User: The target is the major tail subunit encoded within prophage CP-933V, from Enterobacterales.

Target sequence: MSALYERSQLTQVMISSAPATAETMDKAEYLRLDCTIKEVQFTAGQKQDIDVTTLCSTEQENINGLGASSEISMSGNFYLNQAQNALRDAYDNDTVYAFKVQFPSGKGFKFLAEVRQHTWSSGTNGVVAATFSLRLKGKPMFYVVRWRL

Starting antibody Fv, with heavy (H:) and light (L:) chains each numbered sequentially: VH: QVQLQESGPGLVKPSETLSLTCTVSGGSISNDNWSWIRQPPGKGLEWIGYINYSGSTNYNPSLKSRVTISVDTAKNQFSLNLNSVTAADTAVYYCARPTPVYGYSSGYEYEEGVWGQGTPVTVSS VL: DIVMTQSPLSLPVTPGEPASMSCRSSQSLVDDDGDNELDWYLQKPGQSPQLLIYLASNRVSGVSDRFSGSGSGTNFTLKISRVEAEDVGVYYCMQNLNLHPTFGPGTKVDIK

Backbone model:
Amino acid sequence: MSALYERSQLTQVMISSAPATAETMDKAEYLRLDCTIKEVQFTAGQKQDIDVTTLCSTEQENINGLGASSEISMSGNFYLNQAQNALRDAYDNDTVYAFKVQFPSGKGFKFLAEVRQHTWSSGTNGVVAATFSLRLKGKPMFYVVRWRL
Amino acid sequence: QVQLQESGPGLVKPSETLSLTCTVSGGSISNDNWSWIRQPPGKGLEWIGYINYSGSTNYNPSLKSRVTISVDTAKNQFSLNLNSVTAADTAVYYCARPTPVYGYSSGYEYEEGVWGQGTPVTVSS
Amino acid sequence: DIVMTQSPLSLPVTPGEPASMSCRSSQSLVDDDGDNELDWYLQKPGQSPQLLIYLASNRVSGVSDRFSGSGSGTNFTLKISRVEAEDVGVYYCMQNLNLHPTFGPGTKVDIK
């Protein structure tokens, strides 16, 4: 049996050109981030443990509680273009934008997020780097796109 | 709103190369997939191929040896070259943005596909 | 190539009456997710084709609920519950399994 995997090369990462809501995100204009962003990391919010251990228990017993918000971190080359400036505007204005991350297989996810942090750094021997930390608003919606034609 | 317009010569001699261009307006060519379809006179539709946003192509196996689809990002255009044409290649040629259908666990969503108006091409001596 | 056939090739209709047409494929159109990779297009006279139904049964926005698609595997049907004059044109089925679509020959719908 061969290994199953998704290739990371040519993953599209996109941000809406303006703030968006669940009702507007599907018709929004999207700008590409993947020409400057090198890495995207998704972390689902961790659920709290609720301890239900009793005197009858032979070991600690836990069930899942409320989950924290999911997060995305992005890192790459600093650049002043419309897409990265939308991230900076989202941070400056505390506004929610829509995002898509789509793999070459056609599998991906869309979500709403605010930008909770951004950084840049400049040294003497490299390209100026940038990072963005996102807090998801709600759950991501996972999809498979199939092109008709 | 995205609009597509085919352009190119309407008459091509046998054995020569058919070259068509599709101009995209109201959107960026870099964000989507792009297809060519043709329709011989009085006949049905035949898919020629597509090029995706990454530059990868997929062609109809019956035409694959003669077909090239390419993108010019600077001009916001994509093009069709069909080599060694014969009378059988006489058709109306359409460019199109395919309809993406997004399958979620809860159902489907889609974005509207777009077709050009078509350009007739005759292959004749 | 997956061969698509359609019947009838010509379908004269009376406005207000129902119409039905069929599409057959030379092999099953069920994909790995269990969906039927069959789409229906309408080409009205003098116009480019337009998508009506995707994945066998899902209507595109703006398409009247008079249109319904059904079927699975190798046999598919498009029905119009009450034909109107604007429904005149050629209806094509298209399979889109494994990334190189093929079209059927079309069913031409005309008013009697």

Advisor: All structures and binding outcomes here are computed from modelled interfaces, not measured.

User: How does H:N33M + H:Y102M compare with the starting design in predicted affinity?

Advisor: It falls short. In the parent, H:Asn33 in CDR-H1 rests against the target's Trp147, and H:Tyr102 in CDR-H3 against its Tyr143 and Val145. Flexible methionines may fit these surfaces less well, but this candidate's placement is too uncertain to tell.

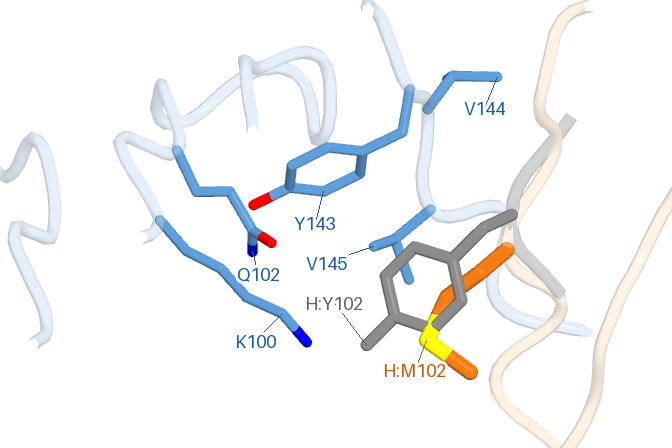
H:Y102M near target Tyr143 and Val145, with the old side chain gray, the new one orange and target residues blue. Each close-up shows one of several predicted models, with close polar atoms joined by dashes; some don't hold up in repeat predictions, and the text doesn't count them.

User: Does H:S35Y + H:P98M + H:P100H make the binder less effective?

Advisor: Yes, it is predicted to bind less well. H:Tyr35 reaches target Arg148 and Leu149, where serine only grazed Leu149. H:Met98 and H:His100 keep the prolines' contact with Trp147 and add Arg148 and Val145, respectively. However, H:Trp47 and L:Pro101 lose Leu149, and H:Glu111 loses its salt bridge to Lys100. The added bulk may disturb the fit, and removing prolines may loosen CDR-H3.

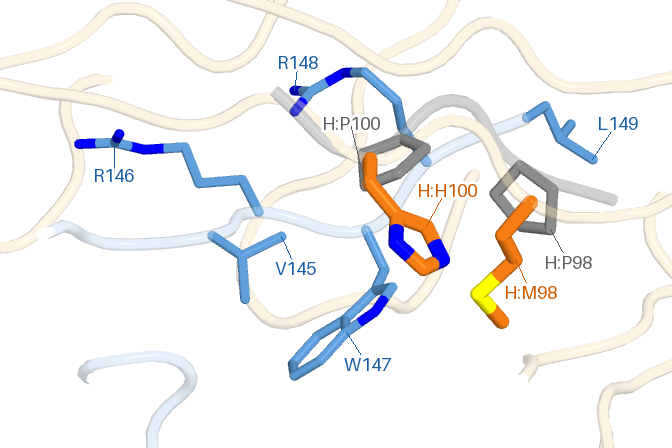
H:P98M and H:P100H beside target Val145, Trp147 and Arg148.

User: Would ordering H:T99E + H:Y104L give me a better binder?

Advisor: No, a much worse one is predicted. The parent's H:Thr99 lies against target Arg148, their backbones hydrogen-bonded. H:Tyr104 hydrogen-bonds to Lys110 and covers Met141, Phe142 and Tyr143. Leucine has neither the ring nor the hydroxyl, a plausible cost, though no reliable structure emerges to show it.

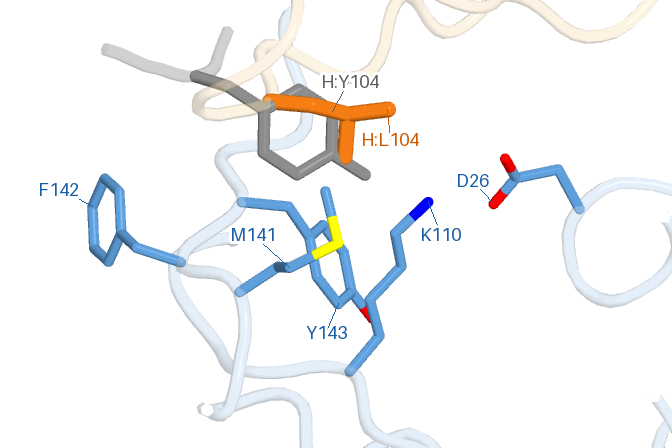
H:Y104L near target Lys110, Met141, Phe142 and Tyr143.

User: Is H:T99V + H:Y108L + L:D31K going to bind worse?

Advisor: Yes, worse in the prediction, with the binding geometry unresolved. Valine removes the hydroxyl of H:Thr99 beside target Arg148, while H:Tyr108 only brushes Arg146 in the parent. L:Asp31 in CDR-L1 forms a salt bridge with Arg146, so lysine could turn attraction into repulsion.

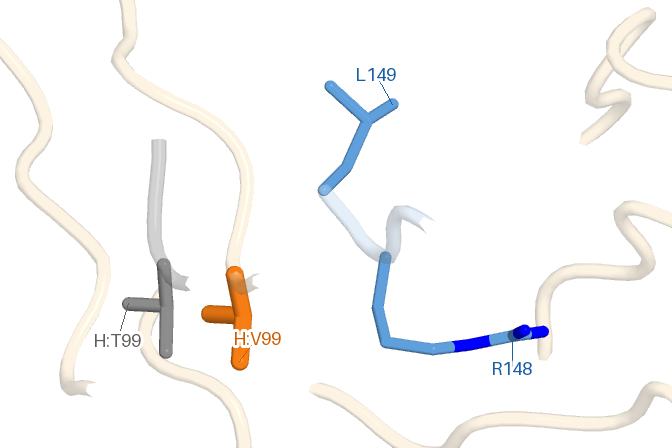
H:T99V beside target Arg148 and Leu149.

User: Would H:D32W + H:Y102F + L:P101K outcompete the parent?

Advisor: No, it is expected to lose. H:Trp32 makes fuller contact with target Trp147 than aspartate did, H:Phe102 keeps Tyr143 and Val145, and L:Lys101 still meets Leu149. Putting a charge beside that leucine may be costly, as may losing the salt bridge from H:Glu111 to Lys100, but no mutation is isolated.

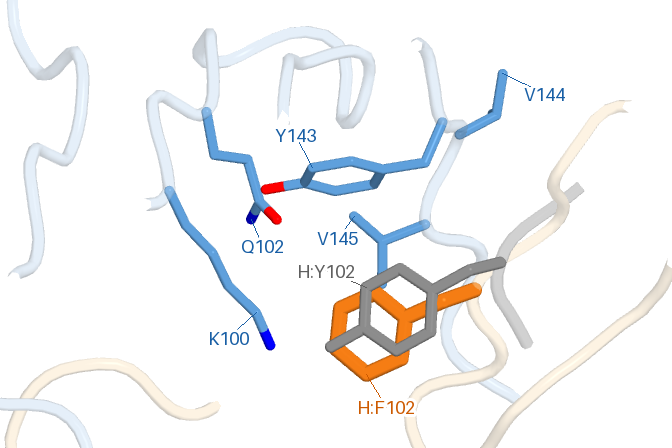
H:Y102F beside target Tyr143 and Val145.

User: With H:Y53D + H:V101R, would the complex be more or less stable?

Advisor: Much less stable, by prediction. The parent's H:Tyr53 in CDR-H2 touches target Gln12 and hydrogen-bonds to the Leu10 backbone. H:Val101 pairs its backbone with Arg146 and leans on Arg148. Another arginine there could be repelled, although the candidate has no dependable modelled position.

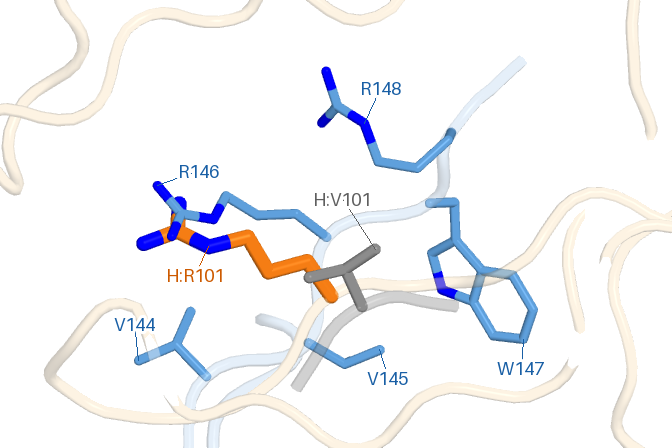
H:V101R laid onto the parent's pose, near target Arg146 and Arg148.

User: How does H:E109S + H:Y110E compare with the parent?

Advisor: It outperforms it by a large predicted margin and becomes the new parent. In CDR-H3, H:Glu109 formed a salt bridge with target Lys110 but sat near the negative Asp26. Serine hydrogen-bonds to Asp26 instead. H:Glu110 only skims Asp26, where tyrosine had no steady contact. H:Tyr102 also gains a hydrogen bond to Lys100 and contact with Lys110. Relief of repulsion is a plausible explanation, though H:Glu111 now approaches Asp26 and the two mutations are not tested separately.

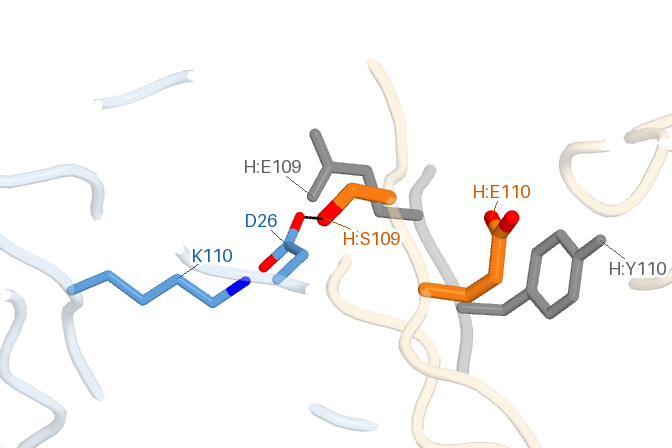
H:E109S and H:Y110E near target Asp26 and Lys110.

User: Does H:V101N + L:L55D + L:N96W make the binder less effective?

Advisor: Yes, far less effective in the prediction. H:Val101 and L:Leu55 give target Arg148 nonpolar surfaces to lie against, and both become polar. Bulky tryptophan replaces L:Asn96, whose side chain hydrogen-bonds to the Trp147 backbone. These changes may spoil a close fit, but the resulting arrangement is uncertain.

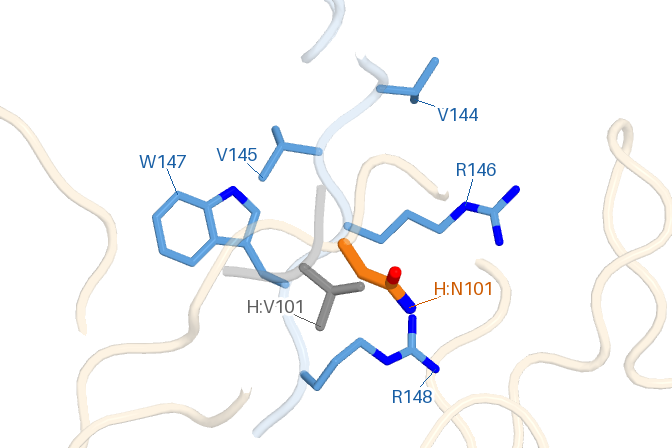
H:V101N laid onto the parent's pose, near target Arg146 and Arg148.

User: Would ordering H:Y53T + H:G103E + L:D35N give me a better binder?

Advisor: Yes, a better one is predicted, and it becomes the parent. H:Glu103 keeps the glycine's backbone hydrogen bond to target Val144, while its side chain lies along Arg146 and forms a salt bridge. L:Asn35 gives up the aspartate's bridge to that arginine, and H:Thr53 retains little of the tyrosine's contact with Gln12. The new bridge may outweigh these losses, though the gain belongs to the whole set.

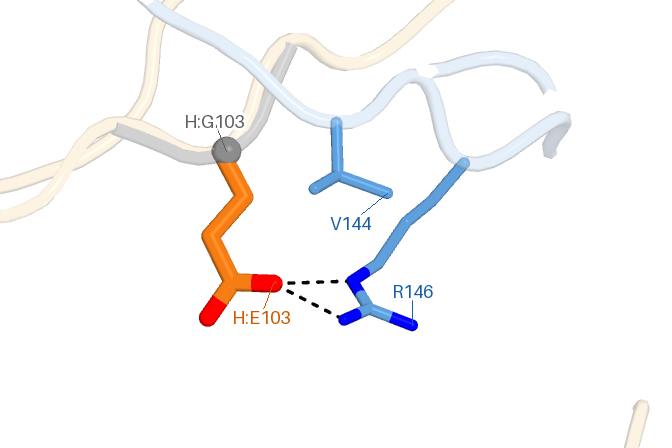
H:G103E beside target Val144 and Arg146.

User: Is H:Y102K + H:Y104L + L:L38G going to bind worse?

Advisor: Yes, it is expected to be far worse. The parent's two tyrosines hydrogen-bond to target Lys100 and Lys110 and together cover Met141, Tyr143 and Val145. Both rings go, and H:Lys102 could bring positive charge near those lysines. L:Leu38 hardly meets Arg148, but glycine might loosen its loop. Without a trustworthy structure, these remain inferences.

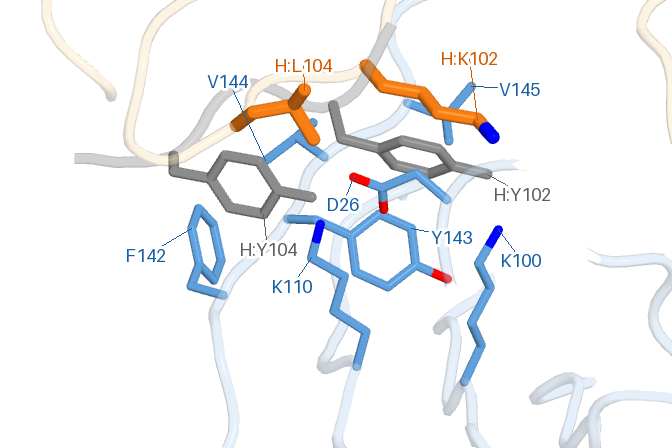
H:Y102K and H:Y104L near target Lys100, Lys110, Tyr143 and Val145.

User: Would H:S35D + L:D39R outcompete the parent?

Advisor: No, it is predicted to lose heavily. L:Arg39 hydrogen-bonds to the backbone of target Arg148 and Leu149, but sacrifices the aspartate's salt bridge to Arg148. H:Asp35 puts a charge against Leu149, which serine only grazed, and H:Ser109 loses its bond to Asp26. The new hydrogen bonds apparently cannot offset the poorer charge matching.

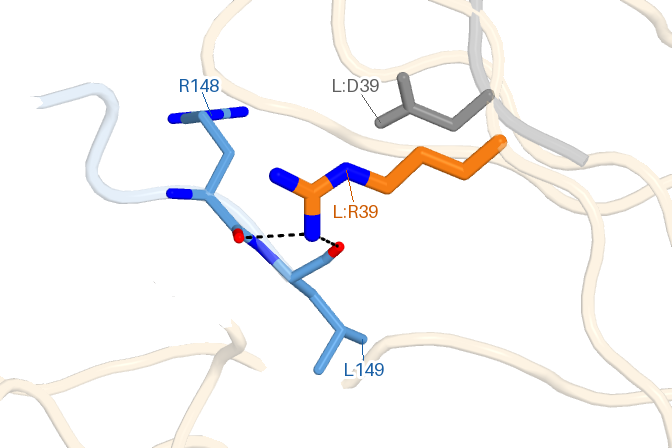
L:D39R beside target Arg148 and Leu149.

User: With H:T99S + H:Y102W, would the complex be more or less stable?

Advisor: Less stable, as modelled. H:Ser99 preserves threonine's contacts with target Arg148. H:Trp102 still meets Lys110, Tyr143 and Val145 and now reaches Asp26, but lacks the tyrosine's hydrogen bond to Lys100. H:Glu103 also lies less closely along Arg146, so the larger ring may shift the loop unfavorably.

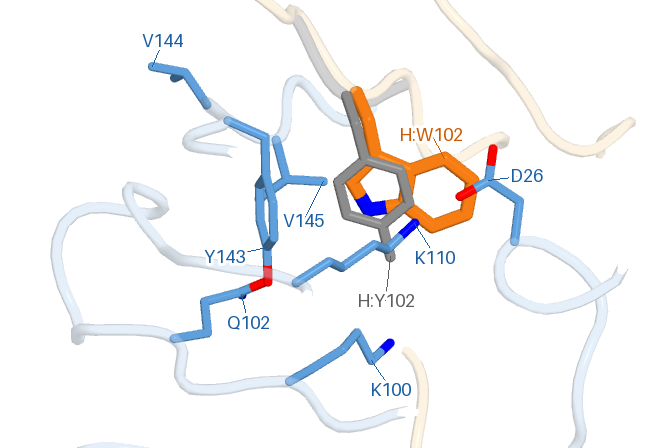
H:Y102W near target Asp26, Lys100, Lys110, Tyr143 and Val145.

User: How does H:Y102L + H:Y104M compare with the parent?

Advisor: Its predicted affinity falls short. H:Leu102 keeps target Tyr143 and Val145, and H:Met104 touches Lys110 and Tyr143. The tyrosines' hydrogen bonds to Lys100 and Lys110 disappear, as does the contact with Met141. Nonpolar bulk alone seems insufficient on this partly charged surface.

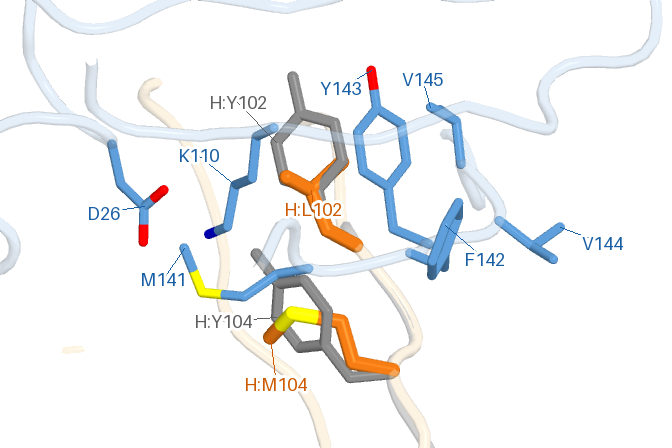
H:Y102L and H:Y104M near target Lys110, Met141, Tyr143 and Val145.

User: Does H:S30R + H:S54I + L:N96Q make the binder less effective?

Advisor: Yes, weaker binding is predicted. H:Arg30 keeps serine's backbone hydrogen bond to target Arg32 but brings a like charge close. H:Ile54 increases contact with Leu10. L:Gln96 keeps asparagine's bond to the Trp147 backbone and also reaches Arg148 and Leu149, while L:Tyr41 loses its hold on Leu149. Repulsion or that rearrangement could cancel the gains.

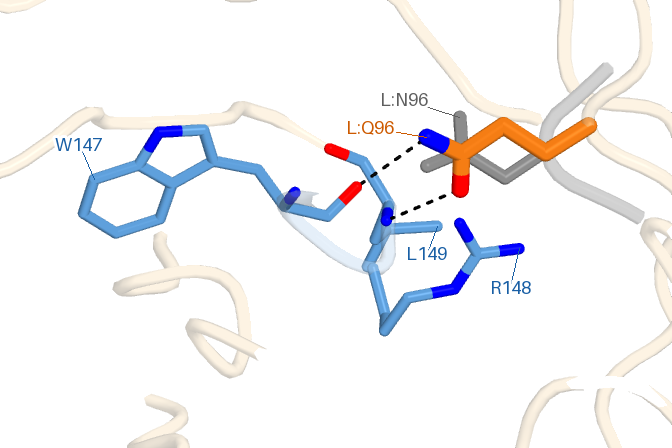
L:N96Q beside target Trp147, Arg148 and Leu149.

User: Would ordering H:N31L + H:V101W + H:E110Y give me a better binder?

Advisor: No, the prediction is far worse. H:Leu31 adds target Tyr30 to asparagine's contacts with Met14 and Arg32. H:Trp101 keeps valine's backbone bond and spreads across both Arg146 and Arg148. The restored H:Tyr110, like glutamate, only skims Asp26. H:Tyr102 loses contact with Lys110, and L:Asp33 lies less closely against Arg146, but the contacts do not clearly explain so large a drop.

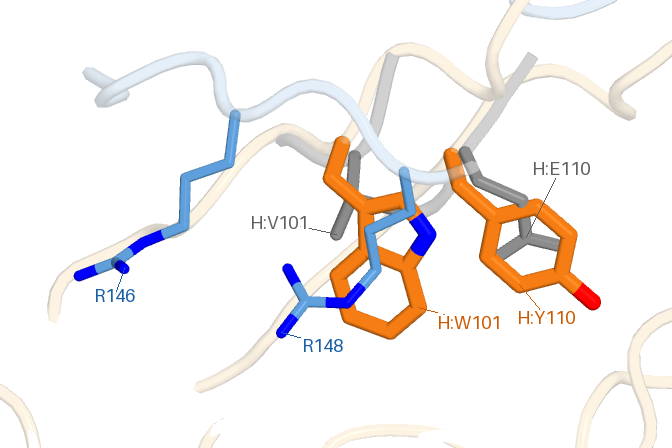
H:V101W and H:E110Y, with target Arg146 and Arg148.

User: Which design comes out best, and what does this target want?

Advisor: The best carries H:Y53T + H:G103E + H:E109S + H:Y110E + L:D35N. It has a confidently modelled interface and is predicted to bind far better than the start.

Final sequence: VH: QVQLQESGPGLVKPSETLSLTCTVSGGSISNDNWSWIRQPPGKGLEWIGYINTSGSTNYNPSLKSRVTISVDTAKNQFSLNLNSVTAADTAVYYCARPTPVYEYSSGYSEEEGVWGQGTPVTVSS VL: DIVMTQSPLSLPVTPGEPASMSCRSSQSLVDDDGNNELDWYLQKPGQSPQLLIYLASNRVSGVSDRFSGSGSGTNFTLKISRVEAEDVGVYYCMQNLNLHPTFGPGTKVDIK

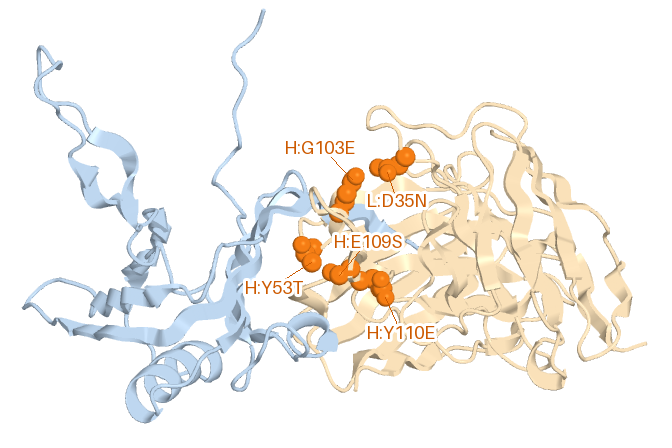
The whole final complex, with the target pale blue, the binder pale orange and side chains that differ from the start as orange spheres.

The predictions favor a CDR-H3 that pairs along the target's last strand, with the backbones of H:Thr99, H:Val101 and H:Glu103 bonded to Arg148, Arg146 and Val144. They favor acidic partners for those arginines: H:Glu103, L:Asp31 and L:Asp33 for Arg146, and L:Glu37 and L:Asp39 for Arg148. Target Trp147 rests against H:Asn33, H:Pro98 and H:Pro100, while Leu149 sits in a largely nonpolar pocket that includes H:Ile37, H:Trp47, H:Trp115, L:Met94 and L:Phe103.

They also favor tyrosines at H:102 and H:104, with rings for Tyr143 and hydroxyls for Lys100 and Lys110, a compact nonpolar residue at H:101, and a small, neutral hydrogen-bonding residue at H:109 facing Asp26.

They disfavor positive charges near the target's arginines, new charges beside Leu149, and bulk that adds contacts while displacing existing ones. Every candidate combines mutations, so these preferences for individual positions remain inferences.